User: The target is a bacterial protein tyrosine phosphatase, and the binder is a nanobody.

Target: MNILIVCTANINRSYMAERILKGHLKKGGEKHIHVSSAALLDMKGADADPVAAGLLMENGYDGSGHRSSFLTDRQIDQADLILVMENSQKRLVLDRFPKADGRVRLLKSYSENYSDADPDIQDPYRMSIYHYRVCFSEIYLSVQGLLESLSKRGQR

Starting nanobody: EVQLVESGGGLVQPGGSLRLSCAASGRLSNIIGMGWYRQAPGKGRELVAGINHGGDTTGYADSVKGRFTISRDNAKNTLYLQMNSLRPEDTAVYYCAFRKIVRRGRRVGFSEYWGQGTLVTVSS

A model of the two together, with the target as the first chain:
Amino acid sequence: MNILIVCTANINRSYMAERILKGHLKKGGEKHIHVSSAALLDMKGADADPVAAGLLMENGYDGSGHRSSFLTDRQIDQADLILVMENSQKRLVLDRFPKADGRVRLLKSYSENYSDADPDIQDPYRMSIYHYRVCFSEIYLSVQGLLESLSKRGQR
Amino acid sequence: EVQLVESGGGLVQPGGSLRLSCAASGRLSNIIGMGWYRQAPGKGRELVAGINHGGDTTGYADSVKGRFTISRDNAKNTLYLQMNSLRPEDTAVYYCAFRKIVRRGRRVGFSEYWGQGTLVTVSS
Repeated sequence: MNILIVCTANINRSYMAERILKGHLKKGGEKHIHVSSAALLDMKGADADPVAAGLLMENGYDGSGHRSSFLTDRQIDQADLILVMENSQKRLVLDRFPKADGRVRLLKSYSENYSDADPDIQDPYRMSIYHYRVCFSEIYLSVQGLLESLSKRGQR
Repeated sequence: EVQLVESGGGLVQPGGSLRLSCAASGRLSNIIGMGWYRQAPGKGRELVAGINHGGDTTGYADSVKGRFTISRDNAKNTLYLQMNSLRPEDTAVYYCAFRKIVRRGRRVGFSEYWGQGTLVTVSS
């Protein structure tokens, strides 16, 4: 199973989500689940945001070696599940890659306290450390819900 | 609501070893991560090592990688830092921190709890 996580620049939100999910899948022995991340904008291989990398590290996740990856047709073709941070990003992915229809979901929809009235994980870029930590926490909770969903599939 | 007490600091020669402990008490549910930080005189506080709640994934600052090991004992609610091959530049006050996720309705936030610190001096 291939999971592709997408945000605008792939230096904050999708980067953090990928690394948190990988960390827990490695622990759980889910060797058939592969995770990658990509950007809607071509950031020309930009490094991760240092604040996001620091948040990963201080919570015991591997933040090293990340380069932003521009979203390609091949990545879309290979993905079984495509996760986005915002409804607007879902529309952009489907506009650019209509073949992804039915495979694109909001990451936040996996959170236990998800509401259609508050569906997005907001971009923390250039905001305060408080905004980055809230973003990290929302992603963490959404990934925990995703992990529970993946575990139930494996049991059935 | 979380109290943290560091111990195990002291004076040690270069090349020596110390083991720091961080005893946690209080409301420990919903902890997602823990870490060690240090602050040398005249410098800002820097991350040394982090560990997730499950204790199975860790991160290290480049300056300590291969020399320091973070670990935890869930039964004792204690976080450890094993420091080997100590150098004079490791001299600092060492702090532990625990992080919790806080949810109030749809709002998501976090709380960060710090200990008082323990002094490590590496000198001849």

Where is the site?

Advisor: It is mostly helical, spanning target residues around Lys27, Met57 to Tyr61, and Arg133 to Leu141. The nanobody meets it with all three CDR loops and some framework. Numbering runs sequentially along each chain, with no antibody scheme. All structures and binding outcomes here are computed predictions, not measurements.

User: Each round mutates the baseline, the best nanobody so far. What does Gly50→Ser + Asn52→Ile + Arg103→Gly do?

Advisor: In CDR2, Gly50 skims target Met57, Glu58 and Gly60, and Asn52 shares a backbone hydrogen bond with target Asn59. In CDR3, Arg103 contacts target Glu112, Asn113 and Leu141. Predicted binding is about unchanged, so the baseline stays. Ser50 bonds to the target's Met57 backbone and Ile52 meets its His24, Gly60 and Tyr61, while Gly103 has no stable contact. Gains and losses may cancel.

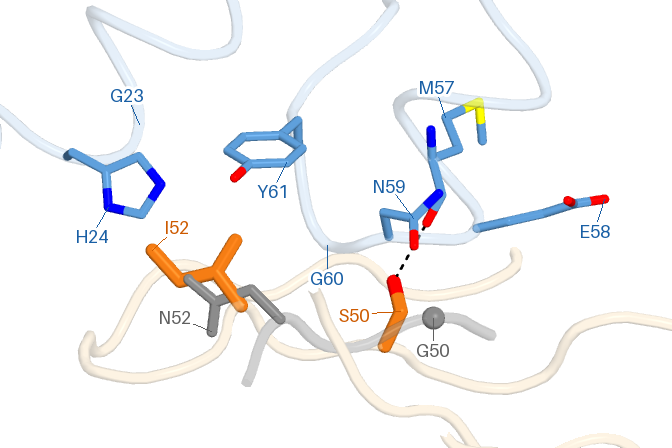
Asn52→Ile and Gly50→Ser near target His24 and Met57 to Tyr61, with old side chains gray, new ones orange and target residues blue. Throughout, dashed lines are the polar contacts of just the one model drawn; some don't hold up in repeat predictions, and the text doesn't count them.

User: What about Thr58→Asn in CDR2?

Advisor: Thr58 hydrogen-bonds to target Gly60, backbone to backbone. The variant is a better predicted binder and becomes the baseline. Asn58 keeps that bond and reaches target Asp62, while binder Gly54 gains a bond to target Lys27. These additions probably outweigh binder Thr57's lost bond to Gly60.

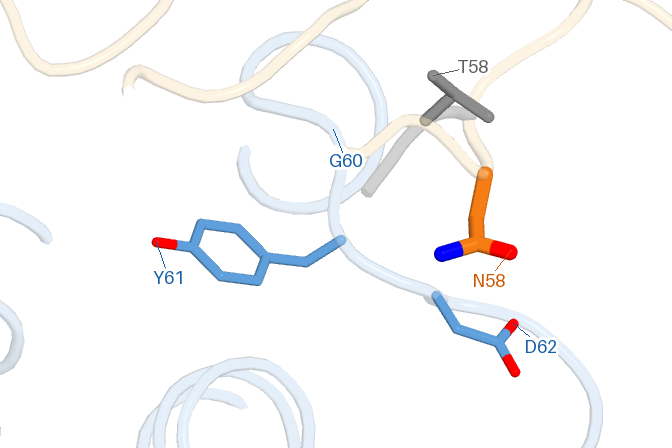
Thr58→Asn beside target Gly60, Tyr61 and Asp62.

User: And Arg103→Trp?

Advisor: In this baseline, Arg103 rests against target Leu141. The model sees little difference, and the mutation is dropped. Tryptophan covers the same leucine, suggesting that an aromatic ring can replace arginine's greasy stem.

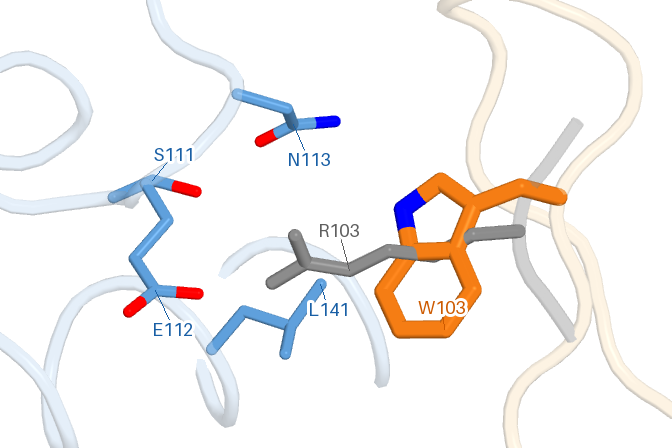
Arg103→Trp with target Ser111, Glu112, Asn113 and Leu141.

User: How does Gly59→Glu fare in CDR2?

Advisor: The binder's Gly59 just brushes target Met57. Glutamate is predicted to weaken binding greatly and is discarded. No reliable bound structure emerges, so the cause is uncertain, but a long, charged side chain may not fit here.

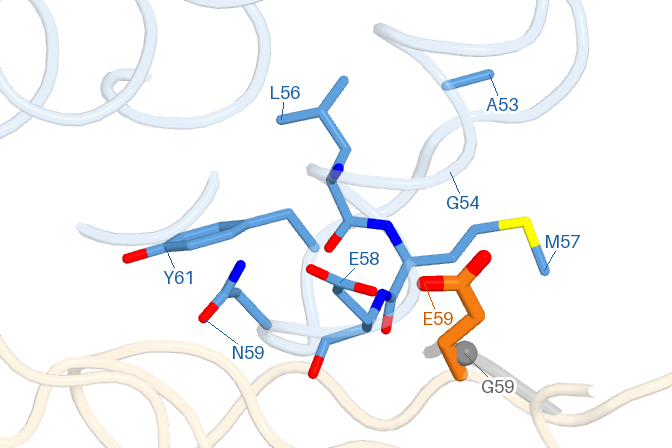
Gly59→Glu laid onto the earlier design's pose, near target Leu56, Met57 and Glu58.

User: What happens with Asn52→Tyr?

Advisor: Asn52 has its backbone bond to target Asn59 and lies against target Tyr61. The result is a large predicted loss, so asparagine stays. The model cannot place this variant convincingly. The ring may be too bulky where CDR2 runs close to the target's backbone.

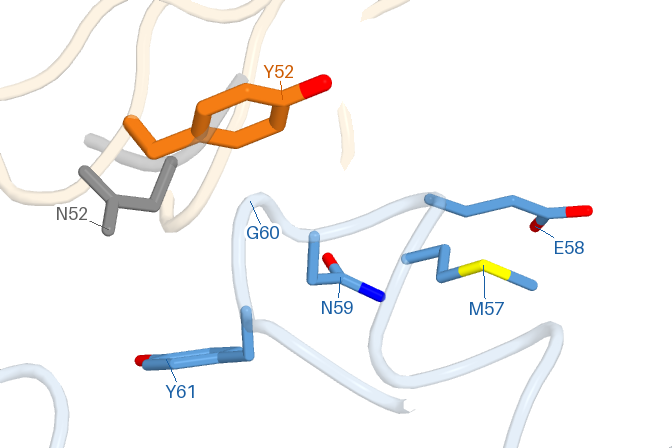
Asn52→Tyr beside target Met57 to Tyr61.

User: And Gly33→Arg in CDR1?

Advisor: Gly33 makes glancing contact with target Asn59. This variant is far less likely to bind, by the model, and is set aside. Its placement is unresolved, though arginine plausibly needs more room than the position offers.

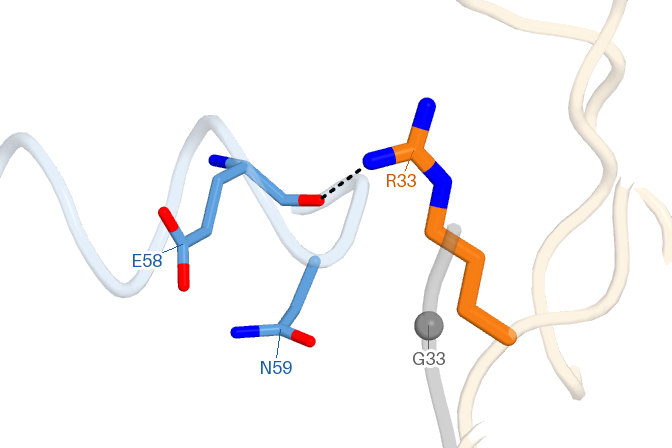
Gly33→Arg near target Glu58 and Asn59.

User: What about Ile51→Ser + Thr57→Ser + Arg106→Ser?

Advisor: In CDR2, Ile51 grazes target Glu58 to Gly60, and Thr57 grazes Gly60. In CDR3, Arg106 lies against target Ser115 and hydrogen-bonds to it. Together the mutations are predicted to diminish binding, so none is kept. Ser51 remains peripheral and Ser57 bonds to the Gly60 backbone, but Ser106 hardly reaches the target. The contacts gained at target Lys27 and Asp62 also vanish. Any of the mutations could be responsible.

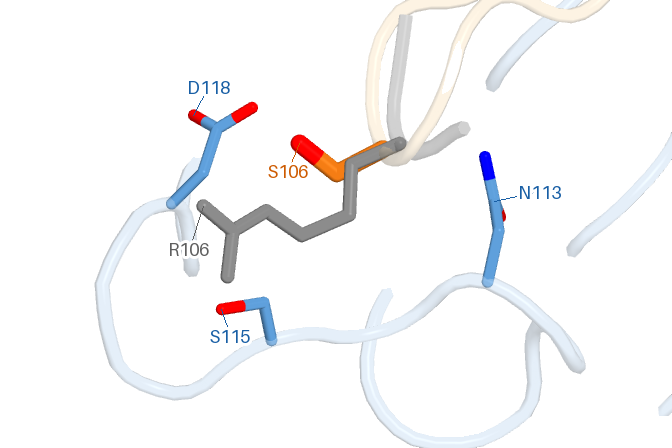
Arg106→Ser with target Asn113, Ser115 and Asp118.

User: What does Asp56→Thr do in CDR2?

Advisor: Asp56 sits against target Lys27. Predicted binding holds roughly level, as does the baseline. Threonine only skims Lys27 and nearby Gly60, so a negative charge facing this lysine seems dispensable.

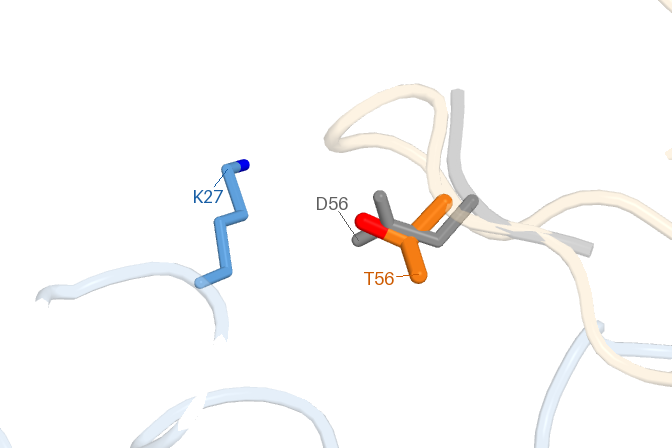
Asp56→Thr beside target Lys27.

User: And Arg103→Tyr?

Advisor: Arg103's partner is still target Leu141. Tyrosine brings no clear predicted change and is not adopted. It keeps that contact and hydrogen-bonds to target Glu112. The bond may add little because it merely replaces bonds to water.

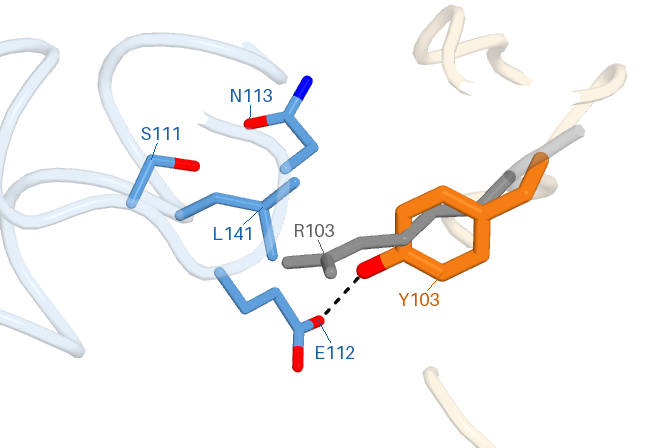
Arg103→Tyr with target Ser111, Glu112, Asn113 and Leu141.

User: How about Ile101→Pro in CDR3?

Advisor: Ile101 nestles against target Ser137, Tyr140 and Leu141. Proline makes a poorer predicted binder, so isoleucine remains. Pro101 holds only Leu141, and binder Asn58 loses its backbone bond to target Gly60. Proline probably covers this largely hydrophobic patch less well and may constrain the loop.

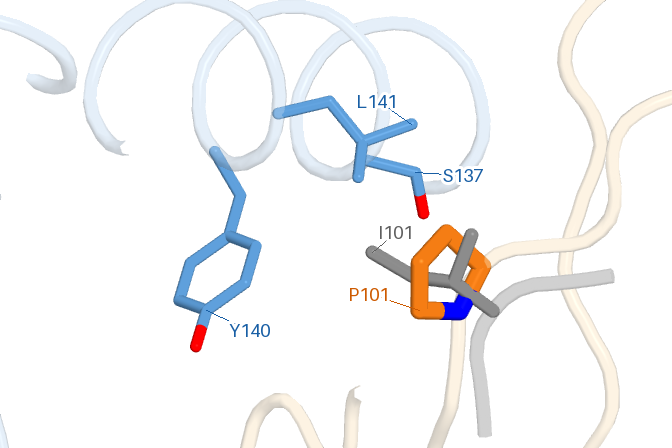
Ile101→Pro against target Ser137, Tyr140 and Leu141.

User: What of Ile51→Phe + Asn52→Trp + Ile101→Leu?

Advisor: The old residues meet the target as before: Ile51 lightly at Glu58 to Gly60, Asn52 at Asn59 and Tyr61, and Ile101 at Ser137, Tyr140 and Leu141. Predicted binding weakens sharply, and the set is dropped. There is no dependable complex to inspect. Trp52 is a suspect, given the tyrosine result, but the effects cannot be separated.

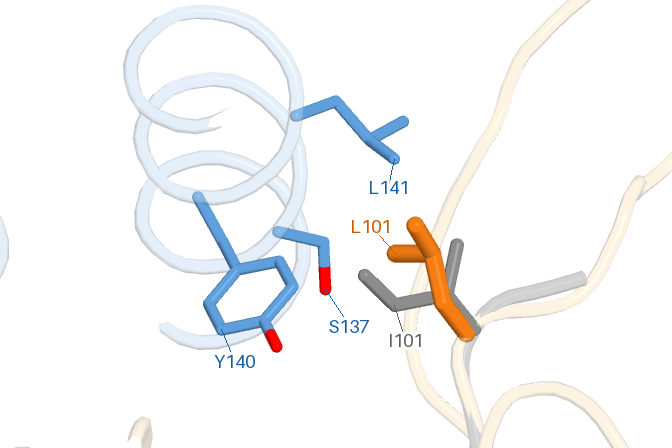
Ile101→Leu laid onto the earlier design's pose, with target Ser137, Tyr140 and Leu141.

User: And Gly50→Thr?

Advisor: Gly50 lightly contacts target Met57, Glu58 and Gly60. Threonine is a much poorer predicted binder and is not retained. It bonds to the Met57 backbone and presses on Glu58, but the backbone pairing of binder Asn52 and Asn58 with the target breaks, as does framework Tyr37's bond to Glu58. Its branched side chain may wedge the surfaces apart, whereas the smaller serine was tolerated alongside other mutations.

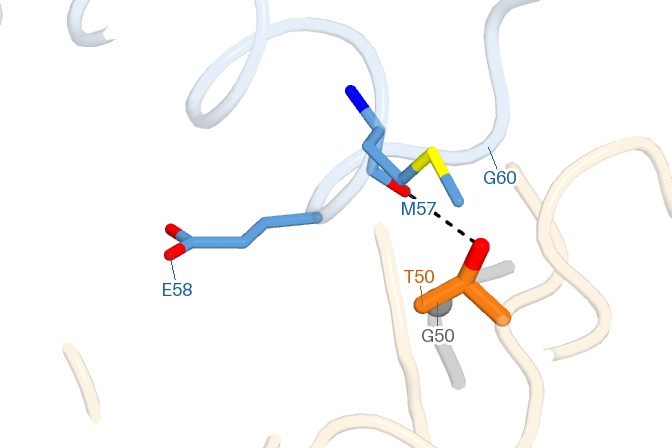
Gly50→Thr beside target Met57, Glu58 and Gly60.

User: What does Gly109→Glu do in CDR3?

Advisor: Gly109 has only a faint contact with target Ser137. The mutation is predicted to boost binding and joins the baseline. Glu109 has no lasting target contact, so its own interactions don't explain this. Binder Ile101 gains target Phe136, Ile32 shifts from Phe136 to target Asn59, and Arg103 bonds to target Ser111. Replacing a flexible glycine may help settle the loop.

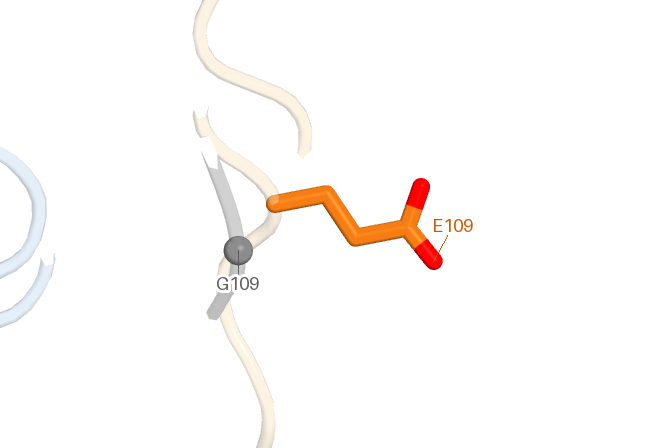
Gly109→Glu, with no target residue close enough to be drawn.

User: And Arg99→Ala, also in CDR3?

Advisor: Arg99 forms a salt bridge with target Glu58 and hydrogen-bonds to its backbone and to target Asn59. Alanine gives a predicted loss, leaving the baseline intact. It scarcely reaches Asn59, and binder Tyr37 loses its bond to Glu58. These polar target residues probably suffer from being left without partners.

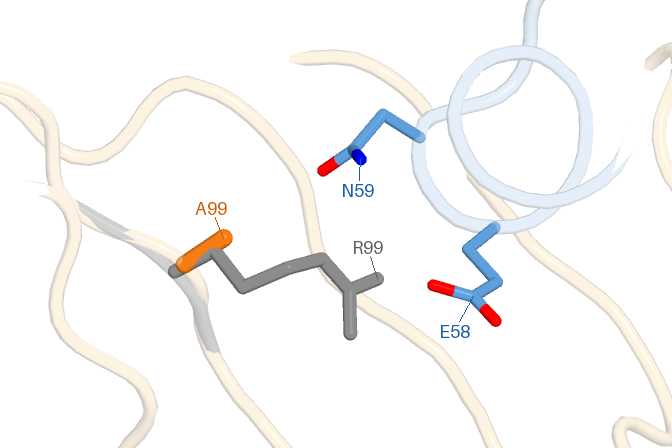
Arg99→Ala facing target Glu58 and Asn59.

User: How does Gly33→Leu fare?

Advisor: Gly33 still only brushes target Asn59. Leucine is predicted to diminish binding severely, so glycine stays. Leu33 contacts Asn59, but the nanobody shifts, and framework Tyr37 and Leu47 lose their hold on the target's Met57 and Glu58 region. Together with the arginine result, this suggests too little space.

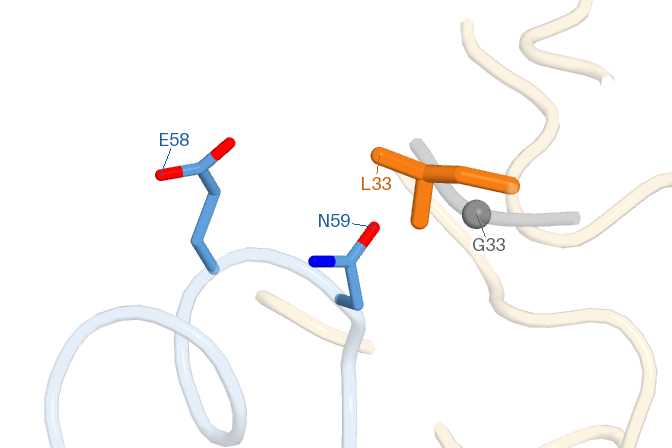
Gly33→Leu near target Glu58 and Asn59.

User: What about Thr57→Asn + Arg99→Asn + Phe110→Tyr?

Advisor: Thr57 grazes target Gly60, Arg99 grips target Glu58 and Asn59, and CDR3's Phe110 leans on target Arg133. The combination is more likely to bind, by the model, and becomes the baseline. Asn57 reaches target Gly23 and Tyr61, bonding to the Gly23 backbone, and Asn99 keeps a bond to Asn59. Tyr110 lies against target Leu55, Arg133 and Phe136 and hydrogen-bonds to Glu58 and Asn59. Its hydroxyl may compensate for the lost arginine, though no single mutation can be credited.

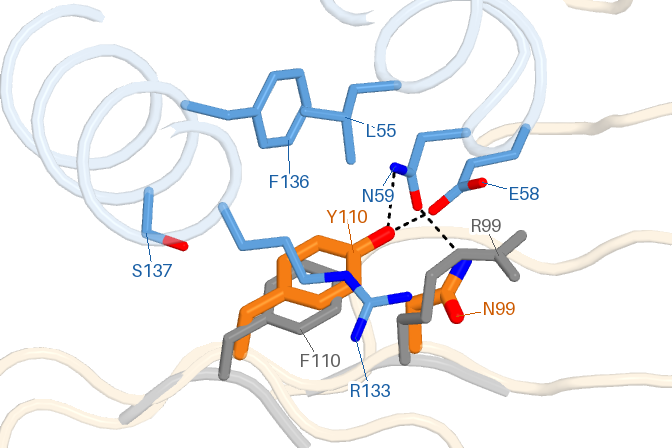
Phe110→Tyr and Arg99→Asn among target Leu55, Glu58, Asn59, Arg133, Phe136 and Ser137.

User: And Ile51→Lys?

Advisor: Ile51 is in marginal contact with target Asn59 and Gly60. The prediction hardly moves, so the baseline stands. Lysine is equally detached, suggesting that this side chain points away from the interface.

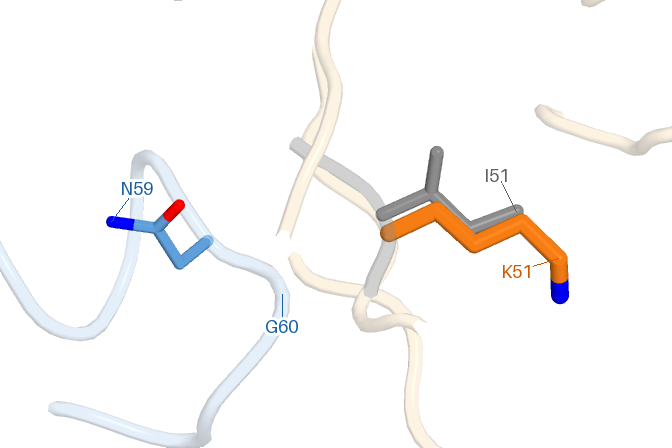
Ile51→Lys near target Asn59 and Gly60.

User: What does Asn52→Thr do?

Advisor: Asn52 still pairs its backbone with target Asn59. The variant is about as likely to bind, by the model, and is not carried forward. Thr52 rests against target Gly60 and Tyr61, perhaps offsetting the bonds that binder Tyr37 and Tyr110 lose to target Glu58. A compact side chain seems to fit.

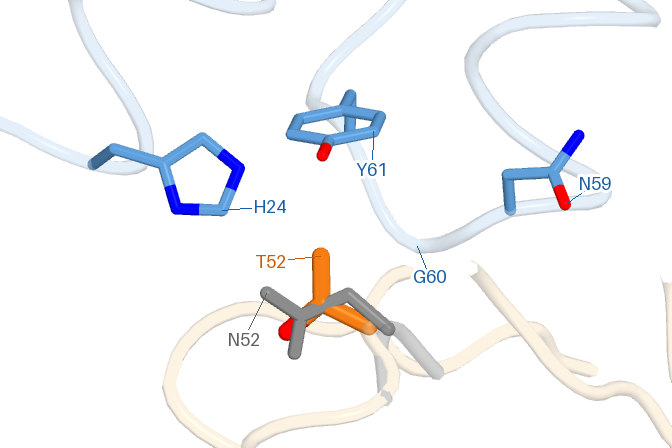
Asn52→Thr with target His24, Asn59, Gly60 and Tyr61.

User: Which design comes out best overall?

Advisor: The one carrying Thr57→Asn + Thr58→Asn + Arg99→Asn + Gly109→Glu + Phe110→Tyr. It is a far better predicted binder than the start, with a confidently modelled interface.

Final nanobody: EVQLVESGGGLVQPGGSLRLSCAASGRLSNIIGMGWYRQAPGKGRELVAGINHGGDNNGYADSVKGRFTISRDNAKNTLYLQMNSLRPEDTAVYYCAFNKIVRRGRRVEYSEYWGQGTLVTVSS

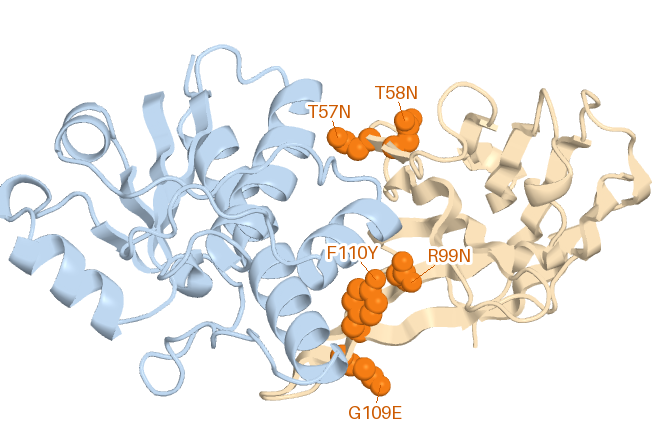
The whole final complex, with the target pale blue, the binder pale orange and side chains that differ from the start as orange spheres.

User: So what does this target want from a binder?

Advisor: The predictions favor close backbone pairing with target Asn59 and Gly60, supplied by binder positions 52 and 58, with asparagine preferred over threonine at 58. They also favor polar partners for target Glu58 and Asn59: either Arg99, or Asn99 with Tyr110, the latter tested only together with Asn57.

On the target's Arg133 to Leu141 helix, they favor hydrophobic cover from binder Ile101, supported by Ile32, Val108 and the ring at 110. Glutamate is preferred over glycine at 109, apparently indirectly. Binder positions 51, 56 and 103 tolerate varied chemistry.

The predictions argue against proline at 101, alanine at 99, large rings at 52, and crowding the binder's glycines at 33, 50 and 59, where light contact seems to reflect a tight fit more than spare room.